# Reading a nanobody interface on archaeal ribosomal protein eL30

The surface covered by this nanobody centred on an exposed β-strand of archaeal large ribosomal subunit protein eL30, together with a neighbouring helix and loops. Such a strand offers a partner backbone hydrogen bonds as well as side chains to rest against.

Target sequence: MTESTNNIRLAVDTGEAALGLNSVIGSIKNNTAKLIILAKVNDNDILEDIQHMAKVAEISVQLFEGNSMDLGSLCGKPFSVSALSIINPGASDILKGLEKKSDK

Starting nanobody: EVQLVESGGGLVQPGGSLTLSCAASGFTVSSYAMAWYRQAPGKKRELVAGIYSSGSTLYMDSVKGRFTISRDNAKNSVYLQMNSLRAEDTAVYYCATVPRPPSIISLNPGYYPLWGQGTLVTVSS

Predicted complex (target, then binder):
Amino acid sequence: MTESTNNIRLAVDTGEAALGLNSVIGSIKNNTAKLIILAKVNDNDILEDIQHMAKVAEISVQLFEGNSMDLGSLCGKPFSVSALSIINPGASDILKGLEKKSDK
Amino acid sequence: EVQLVESGGGLVQPGGSLTLSCAASGFTVSSYAMAWYRQAPGKKRELVAGIYSSGSTLYMDSVKGRFTISRDNAKNSVYLQMNSLRAEDTAVYYCATVPRPPSIISLNPGYYPLWGQGTLVTVSS
């Protein structure tokens, strides 16, 4: 497991994450999402809506190279995950370097 | 020293083509995701295209079908082939990376610690 995949799984296991399109959208609307991770899909139209919402809400977005099956497996789930959001990083360093400037 | 240097910018007519280069030193480009960003006058810096360490590519909708990102590992360089250029493509173009794992491309320019100095592309009749 690479350092990047370890950080996502650690955040899911020890922190708080929303998994799936609807849950991610909810976390954006509730202003609880700190980071959004999007899987690679054949048709990106649906995920483009999430990208736009995140841009407006000023939430960082990472574009995961793997497909939704890869991201779901990484999260320890038996189902595909097209999008996830990190609400609480837990023991992970997943938000390191992504923290918005405290000096705004 | 870790460094990125863009080149290839210039003045080009609408419909024309231009190839941008991003030469890296101090690290191996194939080990990390590499991204092209651009910043038009008075606008925020925005992602244009990226290439993952695997070689997989990504394009924003505004440039799909017109731009092609590529990598030459022997020259430790990344390229952006720009075709069918339009006035709206006028911007300073930057390459950027996080020179450490993971191989990630971000929509947020603040994510990137390493940037080139930029190369100006002007599309004008």

All structures and outcomes described here were predicted computationally and remain untested by experiment. Numbering runs sequentially along each chain rather than following an antibody scheme, and residues belong to the nanobody unless marked as the target's.

Initially, I105 and L107 in CDR3 paired backbone to backbone with target L63 and V61, while CDR2 met target L63 and E65. Each candidate was made from, and compared with, the best design so far, called the template.

## 1. L107→F

This swap made a far poorer predicted binder. Leucine had nestled among target Q51, V61 and L63, whereas the variant could not be placed reliably. A rigid aromatic ring probably fitted that space badly.

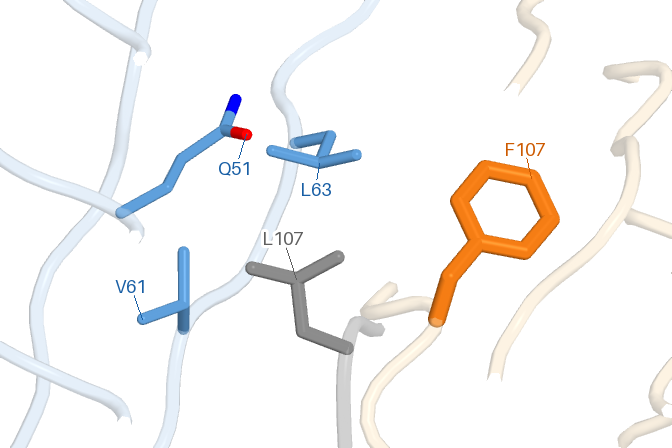
L107→F overlaid on the template's pose, with the old side chain gray, the new one orange, and target Q51, V61 and L63 blue. The close-ups each come from a single predicted structure, whose polar contacts are dashed; the text follows the consensus of the predictions, so the two can differ.

## 2. S54→R, S56→Y, Y111→L

Predicted binding was much weaker with these swaps. S54 had hydrogen-bonded to target E65, S56 had grazed target K40 and E65, and Y111 had rested on target L98. No dependable complex emerged, although arginine might have seemed a natural partner for glutamate.

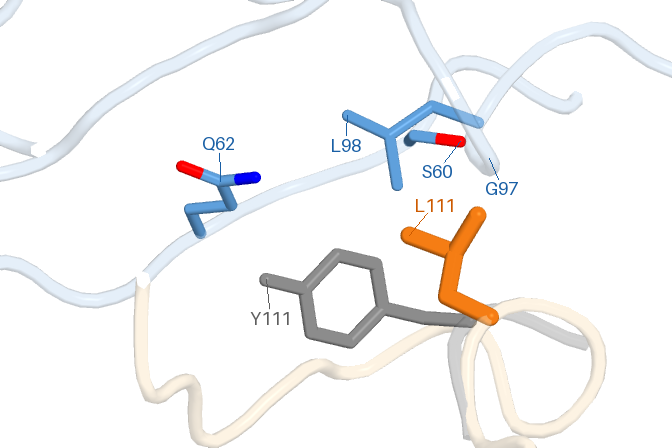
Y111→L on the template's pose, near target Q62, G97 and L98.

## 3. Y52→N, I104→N, N108→S

This combination was expected to hurt greatly. Y52 and N108 had hydrogen-bonded to the target strand's backbone, and I104 had leaned on target Q62. The candidate's placement was uncertain, perhaps because the smaller or more polar replacements covered the strand poorly.

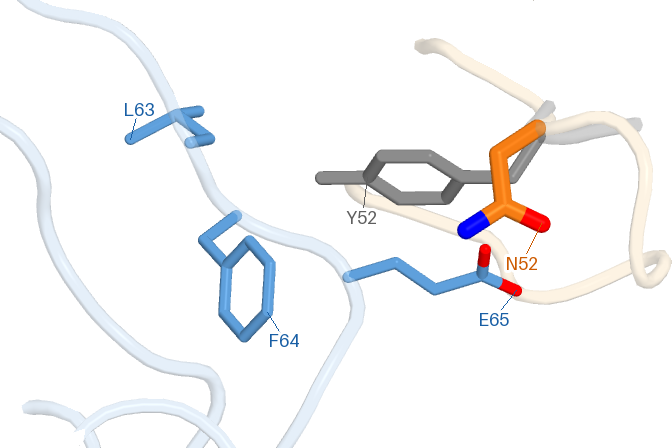
Y52→N on the template's pose, beside target L63, F64 and E65.

## 4. Y52→I, T57→E, I104→K

These swaps were predicted to be strongly deleterious, leaving no convincing binding geometry. Isoleucine lacks the hydroxyl available to Y52 for bonding to target L63, and lysine put a charge at a packing position. T57 had only brushed target K40, and a complementary charge there did not rescue the candidate.

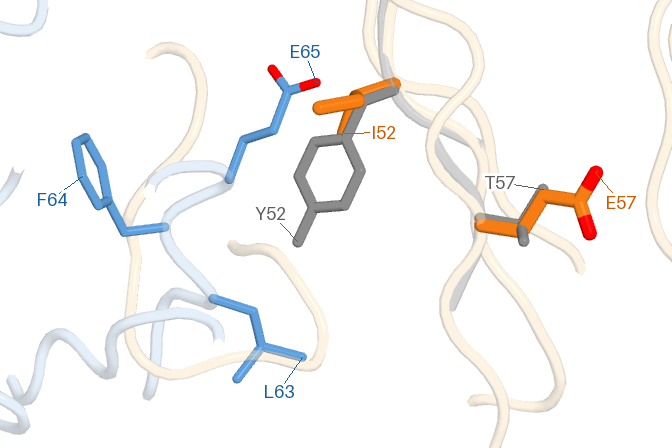
Y52→I and T57→E on the template's pose, with target L63, F64 and E65.

## 5. S56→M, I104→G, N108→D

The candidate was a much poorer predicted binder, with no trustworthy orientation. Glycine removed the side chain that had met target Q62, and aspartate cannot donate a hydrogen bond to the backbone of target V61 as asparagine can. Either loss may have contributed.

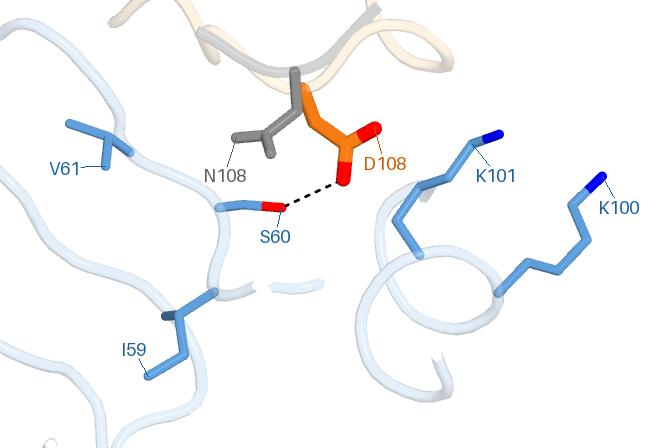
N108→D near target I59, S60 and V61.

## 6. S54→K, I104→L, S106→E

Together these swaps were predicted to diminish binding sharply. The serines had hydrogen-bonded to target E65 and V61, respectively. Long, charged replacements may have crowded those sites, but the complex was too uncertain to tell.

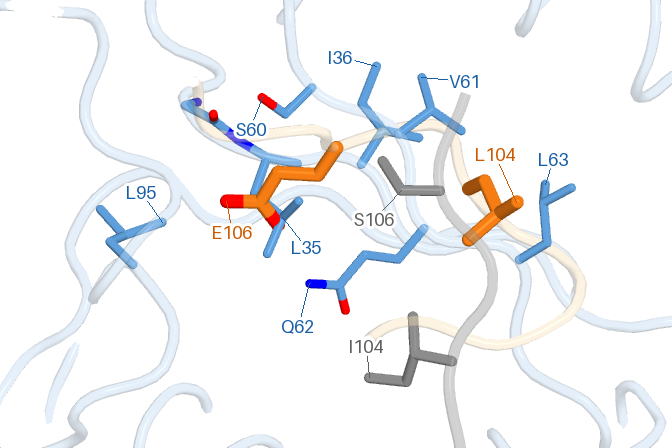
I104→L and S106→E on the template's pose, along target V61, Q62 and L63.

## 7. Y52→P, I104→H, L107→V

Predicted binding was far weaker, and no reliable arrangement was found. The original residues had lined the target strand from V61 to E65, so the swaps plausibly disturbed packing along its length.

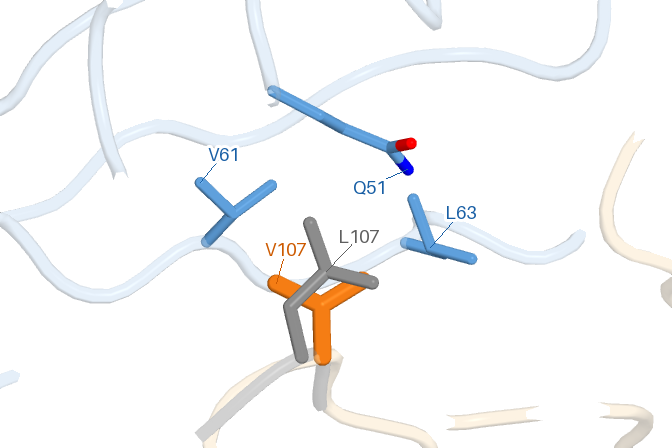
L107→V with target Q51, V61 and L63.

## 8. S54→N, P102→N, L107→V

This set was expected to hurt badly, and the starting design remained the template. P102 had made no lasting contact, unlike S54 and L107. Valine may have been too short to reach target Q51, though the candidate gave no dependable structure in which to check.

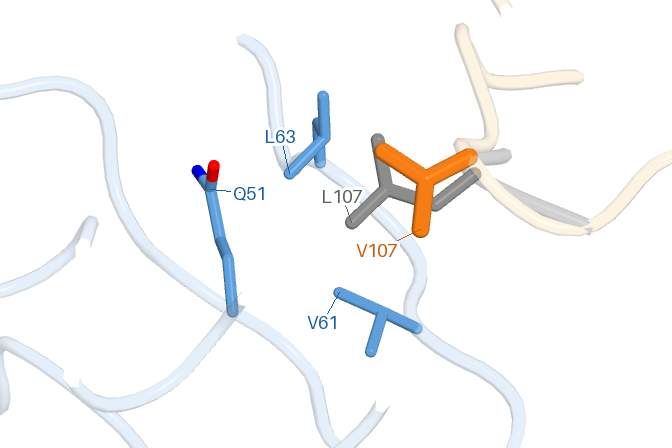
L107→V on the template's pose, facing target Q51, V61 and L63.

## 9. A33→V, L58→V, P101→R

These swaps were predicted to boost binding greatly, and all were carried forward. R101 lay against target S4, where proline had made no steady contact. V58 retained only a light touch on target L63, and position 33 had no stable partner before or after.

The nanobody also shifted, and S103 gained a backbone-to-backbone hydrogen bond with target E65. Removing a proline may have freed CDR3 to extend its strand pairing, but no single swap could be credited.

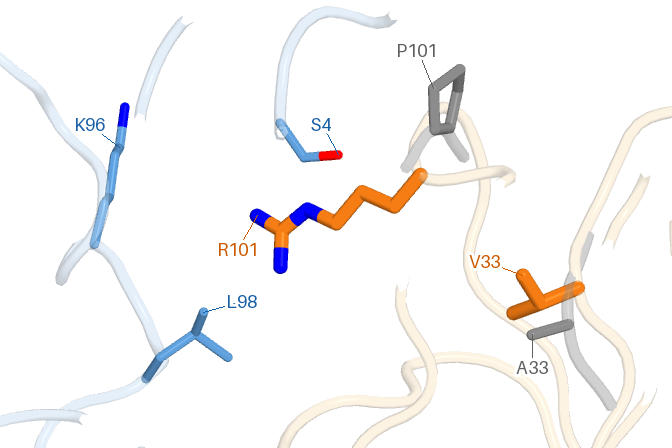
P101→R and A33→V, with target S4, K96 and L98.

## 10. Y52→D, P102→N, N108→W

The result was a far poorer predicted binder that lacked a credible placement. In the new template, Y52 had lain against target F64 and E65, P102 against target T2, and N108 against target S60. Aspartate may have repelled target E65, and tryptophan may have been too bulky.

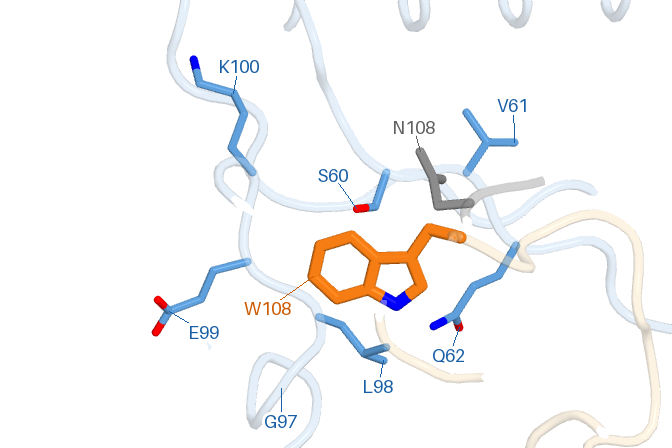
N108→W on the template's pose, near target S60, V61 and L98.

## 11. T57→P, P102→S, N108→S

Predicted binding was stronger, and this candidate became the template. P57 preserved a backbone hydrogen bond to target K40. Both serines touched the target only lightly, giving up the packing on target T2 and S60 and the bond from position 108 to target V61.

Elsewhere, V58 settled against target L63 and the S103 backbone bonded to target S4, which R101 no longer leaned on. The benefit may therefore have been indirect. N108→S had also appeared in candidate 3, showing why a group's outcome cannot be assigned to each member.

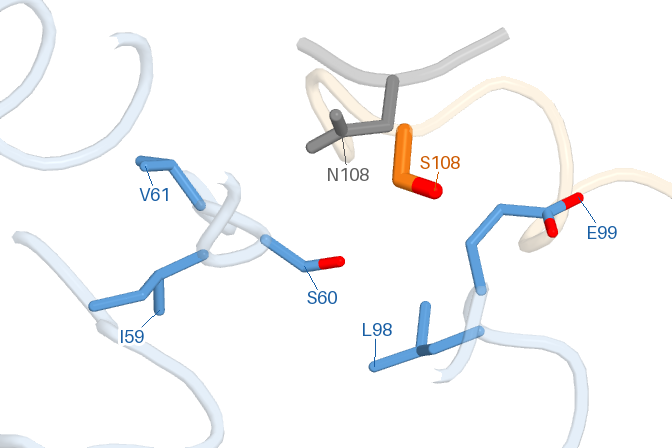
N108→S beside target S60, V61 and L98.

## 12. I105→M

This lone swap was predicted to be highly deleterious. The backbone bond to target L63 survived and S102 gained a bond to target S4, but Y52, V58 and L107 lost their packing against target F64, L63 and Q51, respectively. Isoleucine, being β-branched, favours an extended backbone and may have braced the surrounding interface.

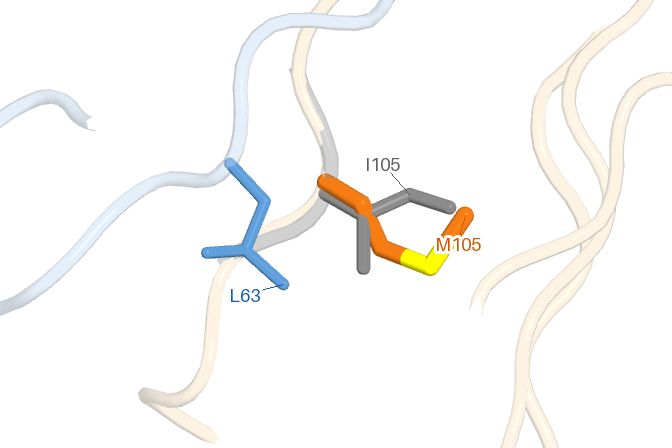
I105→M next to target L63.

## 13. S56→N, S106→R, L107→Y

These swaps were expected to hurt severely. S56 had hydrogen-bonded to target K40, and S106 and L107 to target V61. No well-defined complex remained, consistent with the poor tolerance of a ring at position 107 in candidate 1.

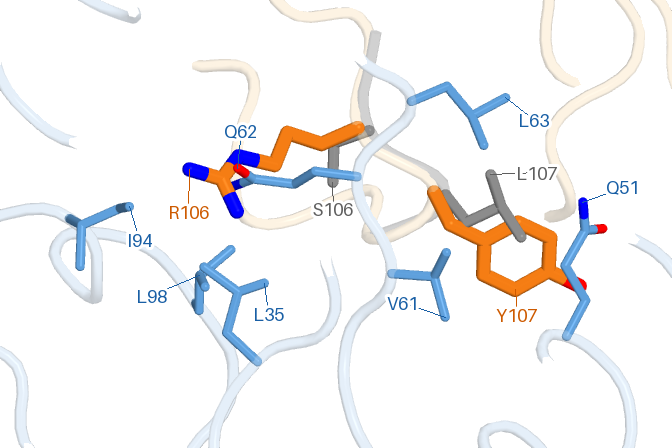
L107→Y and S106→R on the template's pose, with target Q51, V61, Q62 and L63.

## 14. Y52→K, S108→Y, G110→L

Predicted binding was much weaker, with the nanobody's position unresolved. Lysine removed the ring that had met target F64 and E65. S108 and G110 had merely skimmed the surface around target L98, where larger side chains may not have fitted.

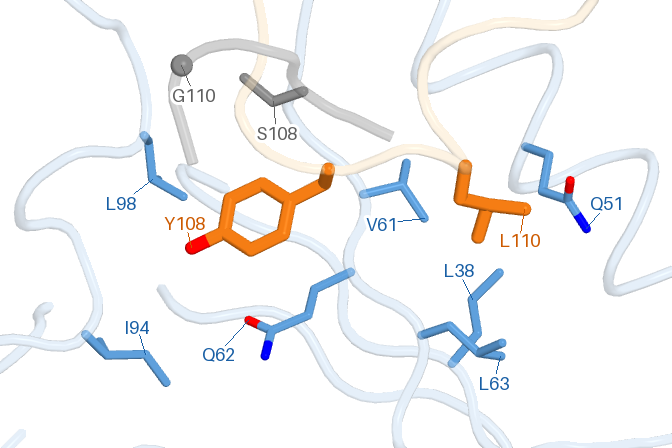
S108→Y and G110→L, with target V61, Q62, L63 and L98.

## 15. I104→V

The swap was predicted to be neutral, so the template kept isoleucine. Valine maintained contact with target Q62 and F64 and added target L63, while S103 gained a hydrogen bond to target S4. These gains may have offset the loss of the S56 and S106 hydrogen bonds and of L107's contact with target Q51.

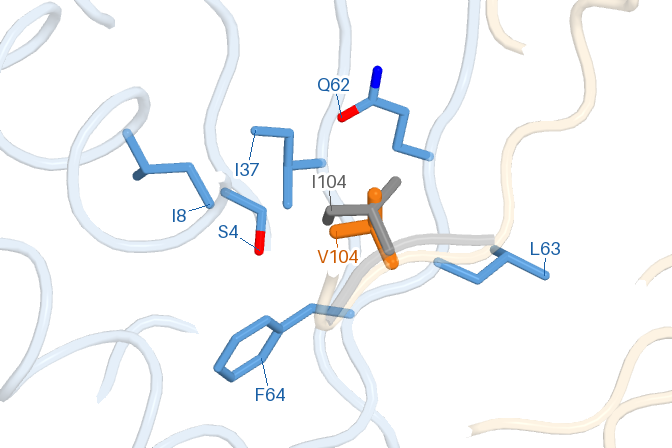
I104→V among target Q62, L63 and F64.

## 16. S102→Q

This swap made a better predicted binder and entered the template. Serine had scarcely reached target T2 and S4, whereas glutamine hydrogen-bonded to target E3 and the backbone of target S4. Its longer polar side chain probably bridged the gap. R101 also gained backbone pairing with target E3 and I104 met target L63, although S106 lost its bond to target V61.

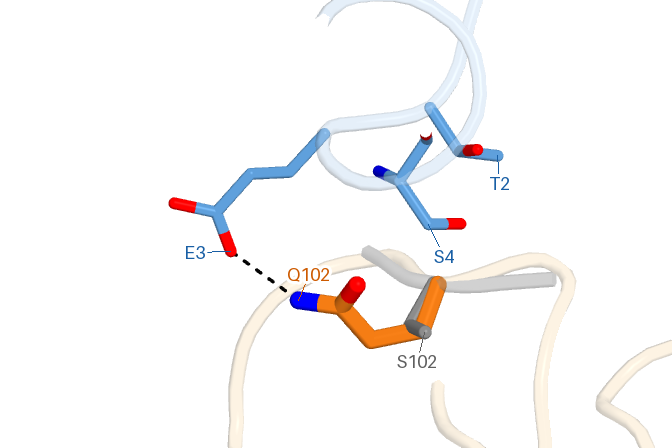
S102→Q with target T2, E3 and S4.

## 17. Y52→W, S54→H, S56→M

These swaps were predicted to diminish binding greatly and were not kept. W52 and M56 still lay against the target, and H54 grazed it, but the original hydrogen bonds to target L63, E65 and K40 disappeared. R101 and Q102 also lost their bonds to target E3. Bulk apparently could not substitute for well-placed polar groups.

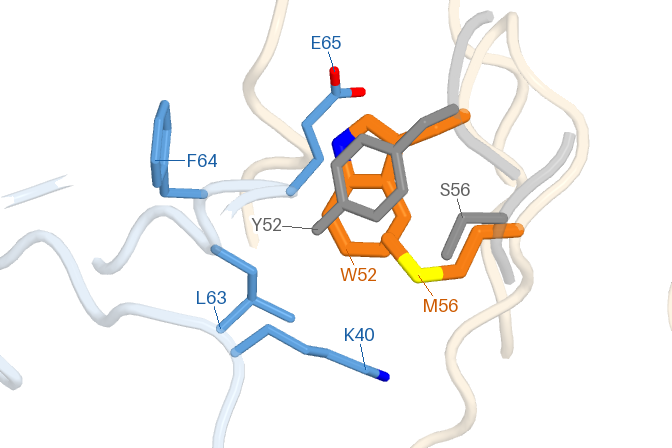
Y52→W and S56→M, with target K40, L63, F64 and E65.

## The resulting design

Candidate 16 was the best overall and a far better predicted binder than the start. It carried A33→V, T57→P, L58→V, P101→R, P102→Q (by way of serine) and N108→S.

Final sequence: EVQLVESGGGLVQPGGSLTLSCAASGFTVSSYVMAWYRQAPGKKRELVAGIYSSGSPVYMDSVKGRFTISRDNAKNSVYLQMNSLRAEDTAVYYCATVPRRQSIISLSPGYYPLWGQGTLVTVSS

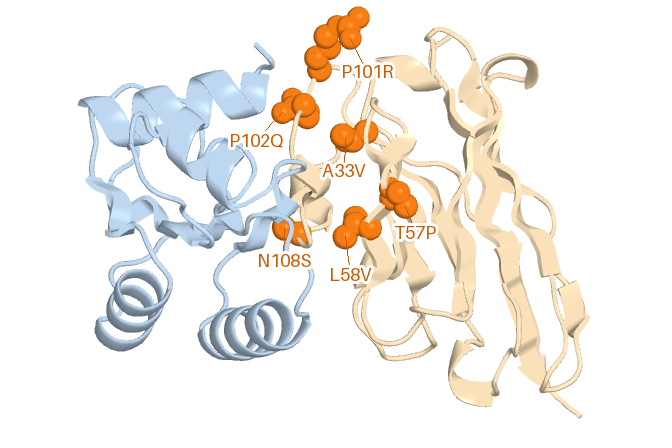
The final complex, with the target pale blue, the nanobody pale orange and side chains differing from the start as orange spheres.

## What this target wants from a binder

The predictions favoured a CDR3 that paired with the target strand through the backbones of S103, I105 and L107. Aliphatic shape mattered: leucine was preferred at 107, isoleucine at 105, and either isoleucine or valine at 104. Near the target's N-terminus, glutamine at 102 supplied useful hydrogen bonds, alongside the R101 backbone and a salt bridge from R100 to target E3.

In CDR2, the predictions favoured tyrosine at 52 and small hydroxyl side chains at 54 and 56, bonding to target L63, E65 and K40, respectively. They argued most directly against phenylalanine at 107 and methionine at 105. Less certainly, because those swaps came in groups, they disfavoured replacing Y52, putting polar residues at 104, or adding bulk or charge at 54, 56, 106 and 108.